Client: The target is a phage tail assembly protein from Rhizobium: MTEVVRLTLSKPVTHNEIAYSDLTFREATVGDFMAGDQFKGEISQNVAVLSAISDVPIPAFKKICAADYRRILDATKDILGNA

The starting minibinder is: SEEAIERLAREVRARFRFSDRARQVVRQMVDTMVWIVREEGFLPSRELIEQLYRHQLERLPEEDRREILEFMEELYEALRAQ

Computed backbone of the complex, before any changes:
């Protein structure tokens, strides 16, 4: 409930002049997964869930490099219920 | 209808005086709406956008959060009238 995962991007991203580098992911709820279900494709659904539990909007999240994305997946698998 | 979202968001936003922090959240919410229409091909519901931003909304002062939710209501009413 209060567990969070913090991760610093190796390659920060910028969207709408906001820089994203130190991310915080919070525990997901069923509502977050339902939001993800509205998107098609596994990656889009995962990004929607991760976006919903963080401060990173989907357009910014999609700029994150693949290596950082994999680090995020590894770091958050426990709070997302290892899919 | 991404053009309609951008136009109507601009028109509705003019009726609000958001704090700097609330203005950034509103900008992100509208950007995400436009992005979803452009890249995913559907108009997100107000509930979807509010769910995607729930943590950012929760961290705002209650007054800011209330203004943003009112903005979202007015924007979606304007979109429905299109």
């Amino acid at each position: 409930m209060t567990e969070v995962v913090r991760l610093t991007l190796s390659k920060p991203v910028t969207h709408n002049e906001i820089a994203y580098s130190d991310l915080t992911f919070r525990e997901a709820t069923v509502g977050d997964f339902m939001a993800g279900d509205q998107f098609k494709g596994e990656i889009s659904q995962n990004v929607a869930v991760l976006s919903a539990i963080s401060d990173v909007p989907i357009p910014a999240f999609k700029k994150i490099c693949a290596a950082d994305y994999r680090r995020i997946l590894d770091a958050t698998k426990d709070i997302l219920g290892n899919a | 209808s991404e053009e309609a979202i951008e136009r109507l968001a601009r028109e509705v936003r003019a009726r609000f005086r958001f704090s700097d922090r609330a203005r950034q959240v509103v900008r992100q919410m509208v950007d995400t709406m436009v992005w979803i229409v452009r890249e995913e091909g559907f108009l997100p519901s107000r509930e979807l956008i509010e769910q995607l931003y729930r943590h950012q909304l929760e961290r705002l002062p209650e007054e800011d959060r209330r203004e943003i939710l009112e903005f979202m209501e007015e924007l979606y009413e304007a979109l429905r009238a299109q």

Consultant: Every structure here, and every verdict on whether binding strengthens, weakens or holds, is computed rather than measured.

Client: How does the binder fare in the first round, with p.Gln28Lys and p.Leu52Gln?

Consultant: It ranks far worse than the start. Binder Gln28, on helix 2, hydrogen-bonds to target Tyr20, while binder Leu52, on helix 3, rests against target Ala52 and Ile58. The variant cannot be placed reliably, so its contacts are unknown. A polar amide may suit that greasy patch poorly, but the lysine could also be responsible.

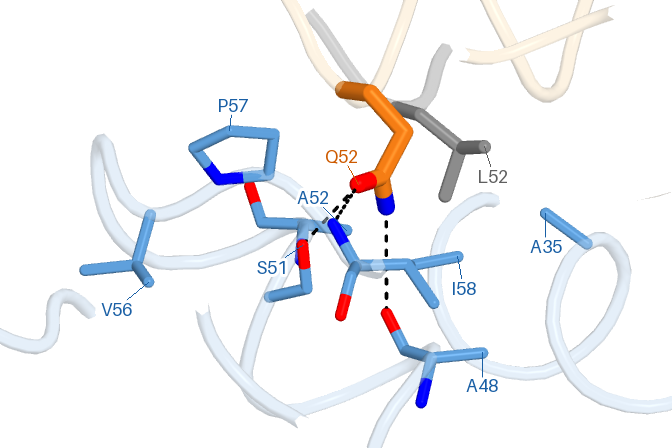
Binder p.Leu52Gln near target Ala48, Ala52 and Ile58, with the old side chain gray, the new one orange and target residues blue. In every panel, a dashed line is a polar contact in that particular model; the text follows the consensus of the predictions, so the two can differ.

Client: What about p.Trp35Lys with p.Leu52Tyr?

Consultant: That also ranks far worse. In the incumbent, Trp35 on helix 2 lies against target Ile58, Pro59 and Lys62. No dependable arrangement emerges for the variant, so I can only infer that the new lysine may repel target Lys62, or that tyrosine may crowd the space leucine fills.

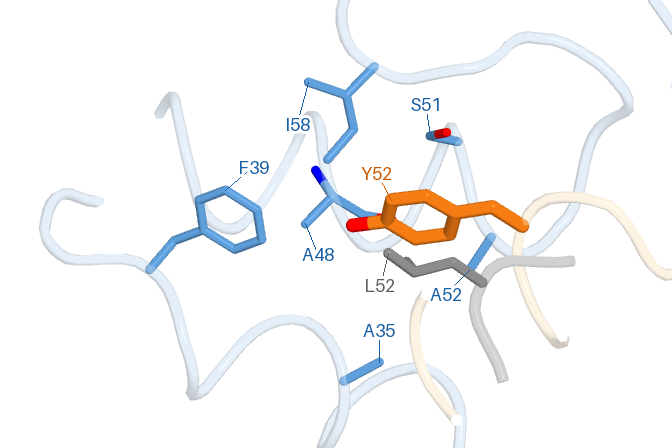
Binder p.Leu52Tyr among target Phe39, Ala48, Ala52 and Ile58.

Client: Next come p.Gln24Met, p.Leu48Gln and p.Arg59Tyr.

Consultant: Together they rank worse. On binder helix 2, Met24 settles against target Ile18, which glutamine only grazes. On helix 3, Gln48 hydrogen-bonds to the backbone of target Ala35 but gives up leucine's contact with target Phe39, and binder Tyr59 loses arginine's salt bridge to target Asp55. Those losses plausibly outweigh the gains, although contacts shift elsewhere too.

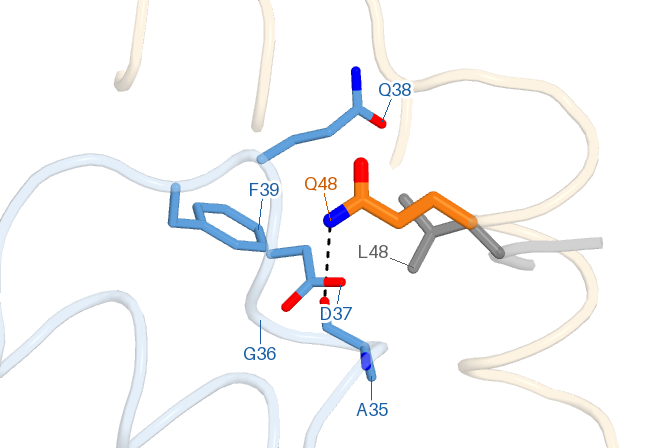
Binder p.Leu48Gln beside target Ala35, Gln38 and Phe39.

Client: And p.Gln24Asn, p.Leu48Tyr and p.Leu52Ala?

Consultant: This round ranks far worse, with no trustworthy model of the complex. The incumbent's Leu48 fits against target Ala35, Gln38 and Phe39, where tyrosine may be too bulky. Alanine at binder position 52 may leave a gap beside target Ile58. Neither effect can be separated from that of the asparagine.

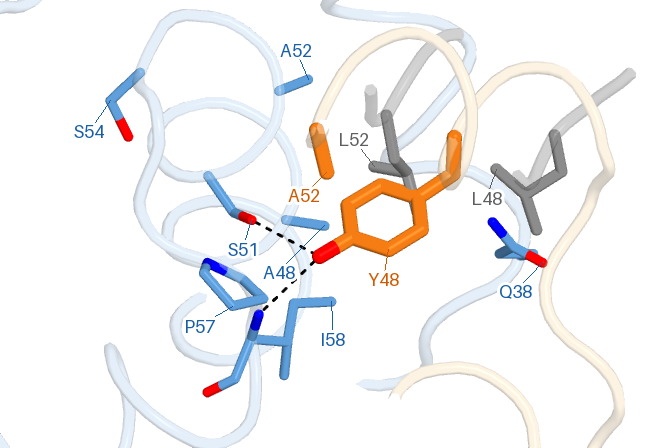
Binder p.Leu48Tyr and p.Leu52Ala with target Gln38, Ala48, Ala52 and Ile58.

Client: How do p.Leu52His and p.His55Tyr compare?

Consultant: They rank worse than the incumbent. Binder His52 still meets target Ala52 and Ile58 and adds a hydrogen bond to target Ser51. A turn further along helix 3, Tyr55 keeps histidine's contact with target Arg26 but loses target Ile53. Binder Asp31 also loses its bond to target His15. The new hydrogen bond may not repay the cost of burying a polar ring.

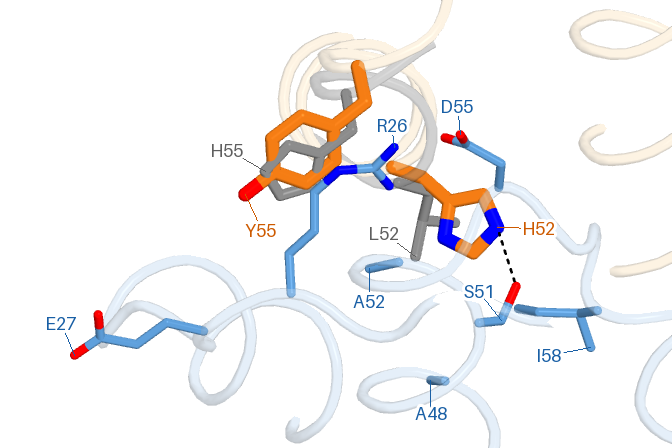
Binder p.Leu52His and p.His55Tyr near target Arg26, Ser51, Ala52 and Ile58.

Client: What happens with p.Ile36Leu and p.His55Met?

Consultant: The pair ranks worse. Binder Leu36, on helix 2, touches target Phe39 as isoleucine does. Binder Met55 stays against target Arg26 but exchanges target Ile53 for Ser54. Elsewhere, binder Phe42 parts from target Gln38 and binder Leu52 from target Ala52, which suggests a looser fit.

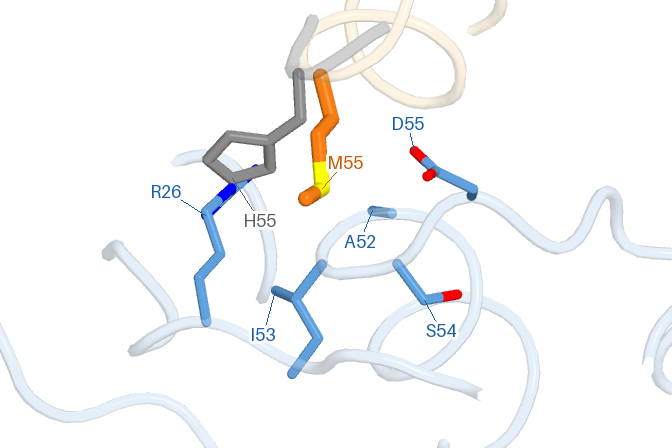
Binder p.His55Met beside target Arg26, Ile53 and Ser54.

Client: Where do p.Arg54Ala and p.Gln56Arg land?

Consultant: They rank about level, so the start remains the incumbent. Both sit on helix 3. Binder Ala54 gives up a salt bridge to target Asp32, and binder Arg56 stays against target Asp55 without glutamine's hydrogen bond to its backbone. These polar links seem dispensable, unless the substitutions offset each other.

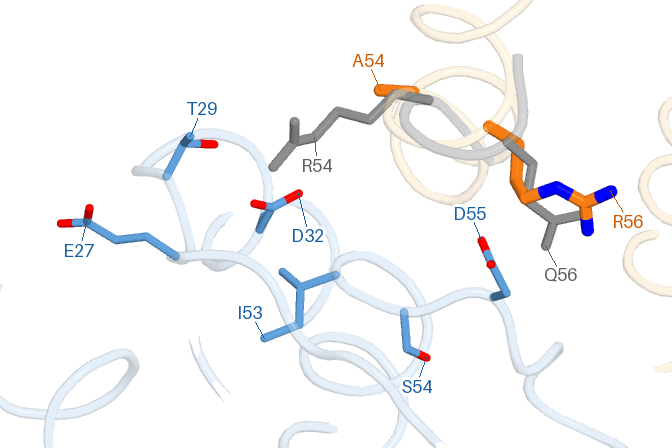
Binder p.Gln56Arg and p.Arg54Ala with target Asp32 and Asp55.

Client: And p.Trp35Tyr with p.Gln51Arg?

Consultant: The ranking is essentially unchanged, and neither is kept. Binder Tyr35 retains tryptophan's partners and adds a hydrogen bond to target Lys62. On helix 3, Arg51 trades glutamine's bond to target Asp32 for one to the backbone of target Gly31, and reaches target Met34 and Ala35. Extra contacts need not strengthen predicted binding.

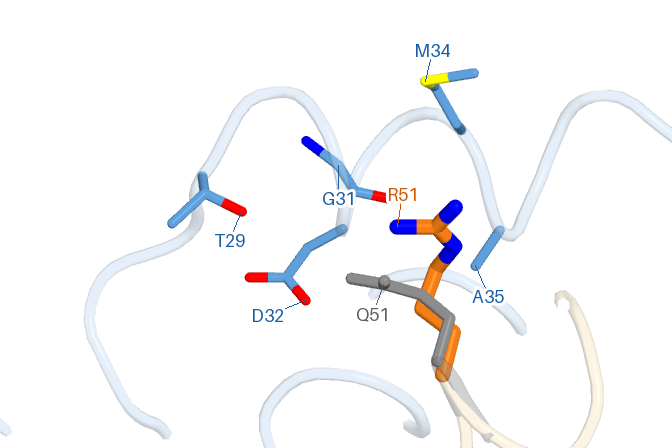
Binder p.Gln51Arg near target Gly31, Asp32, Met34 and Ala35.

Client: What do p.Glu3Ala and p.Tyr53Phe do?

Consultant: This design ranks better and becomes the incumbent. Binder position 3, on helix 1, has no lasting target contact either way. On helix 3, Phe53 lies against target Pro57, which tyrosine only brushes. Removing the hydroxyl may let the ring sit closer to the nonpolar proline, though an indirect contribution from Ala3 remains possible. Binder Leu52 also shifts from target Ala52 to Ala48.

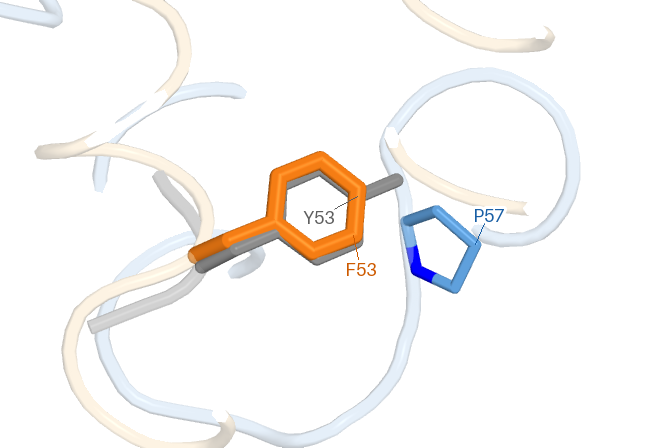
Binder p.Tyr53Phe beside target Pro57.

Client: On that background, what about p.Leu48Glu, p.Arg54Ala and p.His55Arg?

Consultant: They rank far worse, and the variant's placement is too uncertain to read. Glutamate brings a charge to leucine's largely nonpolar site. The incumbent's His55 hydrogen-bonds to target Arg26 and Asp55, and an arginine there might repel Arg26. Both are likelier culprits than p.Arg54Ala, which appears in an earlier neutral pair.

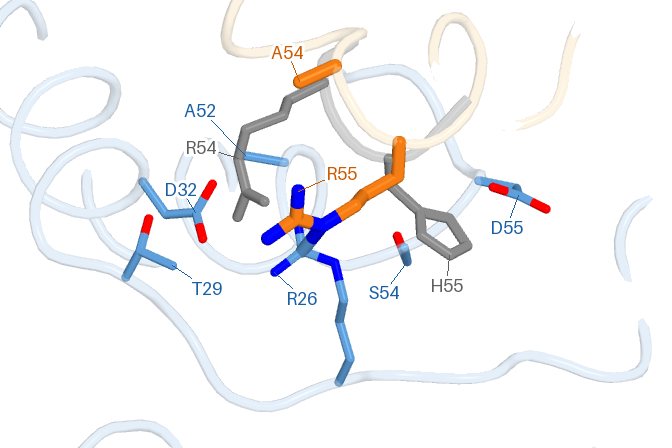
Binder p.His55Arg and p.Arg54Ala near target Arg26, Asp32 and Asp55.

Client: Next are p.Asp31Ser, p.Glu39Asp and p.His55Ser.

Consultant: The trio ranks better, and all are carried forward. On helix 2, Ser31 hydrogen-bonds to target His15 and Asn16, where the incumbent's aspartate bonds only to His15. Binder Asp39 just reaches target Lys62, while glutamate has no stable partner. Binder Ser55 gives up histidine's hydrogen bonds and only skims the surface, and binder Arg54 loses its bridge to target Asp32. However, binder Gln24 and Gln28 gain bonds to target Asn16, so a closer fit around that loop may explain the gain.

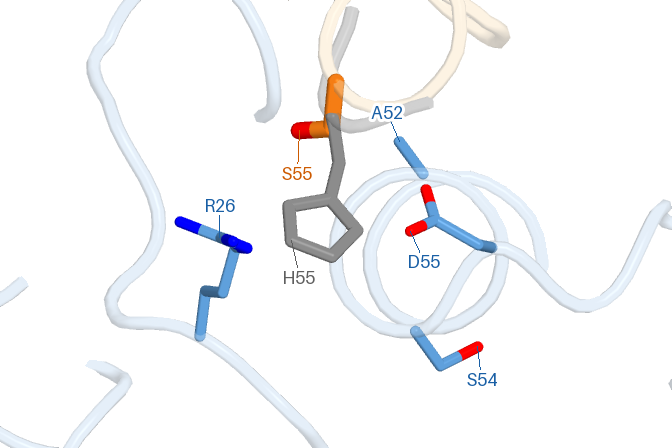
Binder p.His55Ser with target Arg26, Ala52 and Asp55.

Client: How about p.Leu48Ile and p.Gln56Arg?

Consultant: Against the new incumbent, they rank far worse. Binder Ile48 keeps target Gln38 but loses Ala35 and Phe39, while binder Arg56 touches target Asp55 as glutamine does. Helix 2 also loses contacts with target Asn16 and Glu17. Since p.Gln56Arg belongs to an earlier neutral pair, I suspect isoleucine, whose branch near the backbone changes its shape. The background differs, though, so this is uncertain.

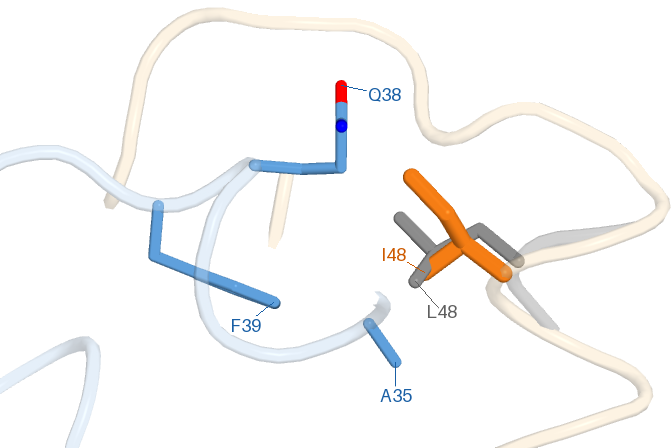
Binder p.Leu48Ile beside target Ala35, Gln38 and Phe39.

Client: What follows from p.Arg27Lys and p.Gln56Asn?

Consultant: The result ranks worse. On helix 2, Lys27 still leans on target Asn16 but lacks the salt bridge arginine makes to target Glu17. Binder Asn56 preserves the contact with target Asp55, while binder Gln24 loses its bond to the backbone of target Asn16. Arginine's reach and forked tip may matter beyond its charge.

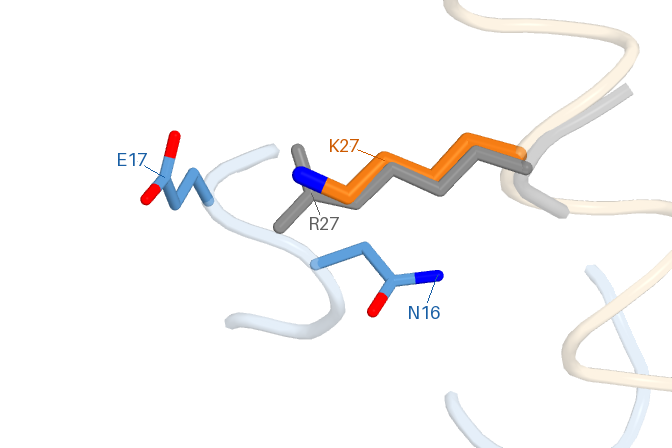
Binder p.Arg27Lys near target Asn16 and Glu17.

Client: And p.Phe53Ile with p.Arg59Ser?

Consultant: That combination ranks far worse. Binder Ile53 loses the ring's contact with target Pro57, and binder Ser59 loses the salt bridge to target Asp55. Neither finds a lasting replacement. Both side chains are probably too short, but their shares of the damage are unknown.

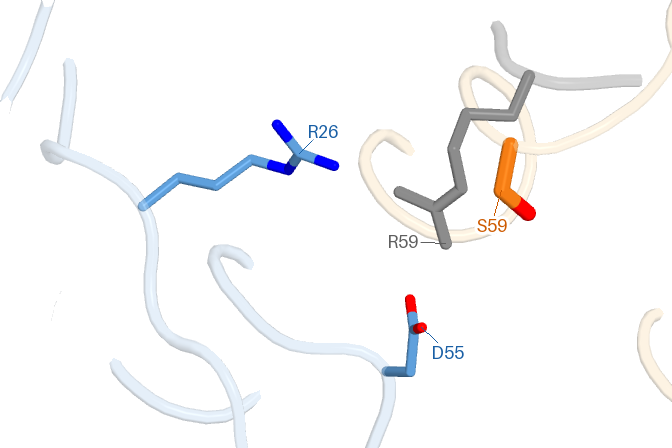
Binder p.Arg59Ser with target Arg26 and Asp55.

Client: What about p.Gln28Asn and p.Trp35Val?

Consultant: They rank far better, giving a new incumbent. Binder Asn28 keeps the hydrogen bond to target Asn16 and the contact with target Pro57, but drops the bond to target Tyr20. Binder Val35 meets target Pro59 and Lys62, just as tryptophan does. Binder Thr32 moves from target Pro59 to Ile58, which binder Leu52 leaves. Smaller side chains might seat helix 2 more comfortably, but the contacts do not explain so large a gain.

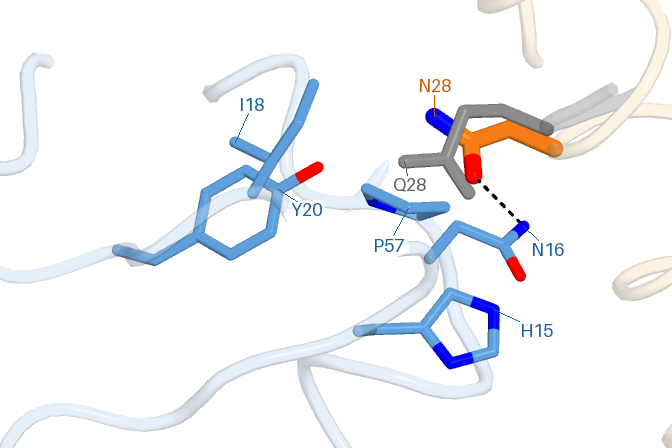
Binder p.Gln28Asn among target Asn16, Tyr20 and Pro57.

Client: How do p.Leu48Glu and p.Arg59Asn fare?

Consultant: They rank worse, so the incumbent stays. Binder Glu48 hydrogen-bonds to target Gln38 but loses leucine's snug fit against target Ala35, Gln38 and Phe39. Binder Asn59 merely grazes target Arg26, with no bridge to target Asp55, and binder Glu40 loses its bridge to target Lys62. The new contacts apparently fail to compensate.

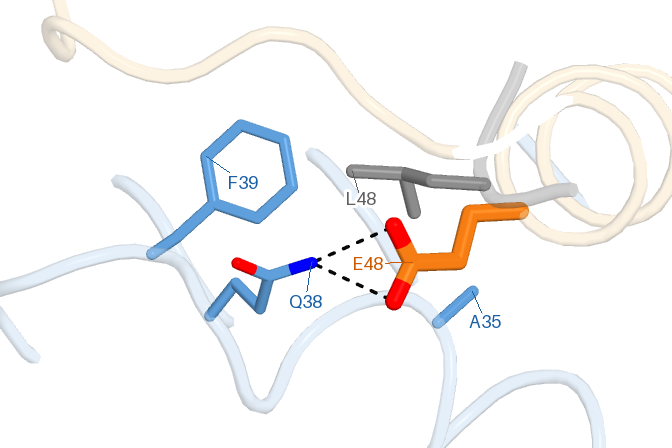
Binder p.Leu48Glu beside target Ala35, Gln38 and Phe39.

Client: Which design is best overall?

Consultant: The one carrying p.Glu3Ala, p.Gln28Asn, p.Asp31Ser, p.Trp35Val, p.Glu39Asp, p.Tyr53Phe and p.His55Ser. It ranks far better than the start, and its interface is confidently predicted. Its sequence is: SEAAIERLAREVRARFRFSDRARQVVRNMVSTMVVIVRDEGFLPSRELIEQLFRSQLERLPEEDRREILEFMEELYEALRAQ

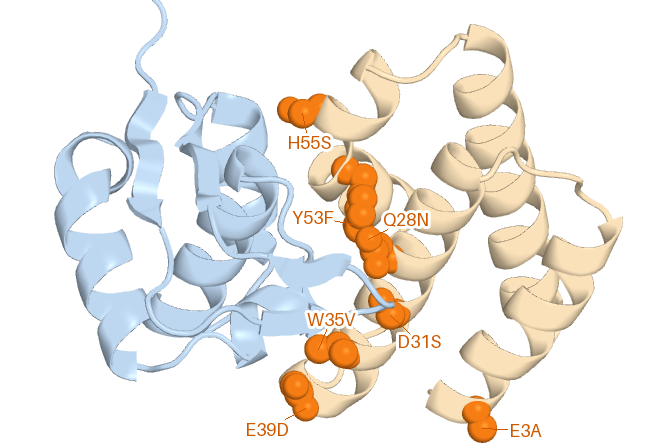
The whole final complex, with the target pale blue, the binder pale orange and side chains that differ from the start as orange spheres.

Client: So what does this target want from a binder?

Consultant: The predictions favor a nonpolar center with polar edges, carried by helices 2 and 3. Because substitutions always come in groups, each preference is an inference.

In the center, they favor leucine at binder position 48, against target Ala35, Gln38 and Phe39, and at position 52, against target Ala48. Every round replacing either leucine ranks worse or far worse. Binder Ile36 and Phe42 also cover target Phe39, and a compact valine suffices at binder position 35. Phenylalanine looks preferable at position 53, although its contact with target Pro57 is not evident in the final model.

At the edges, they favor small, neutral hydrogen-bonding side chains at binder positions 28 and 31, facing target His15 and Asn16, and serine at position 55, beside target Arg26. Binder Arg27 and Arg59 pair with target Glu17 and Asp55 respectively, while binder Asp39 and Glu40 pair with target Lys62.

They disfavor polar, charged or differently shaped replacements for the two leucines, large replacements at binder position 55, and giving up either of those arginines, even when new contacts appear elsewhere.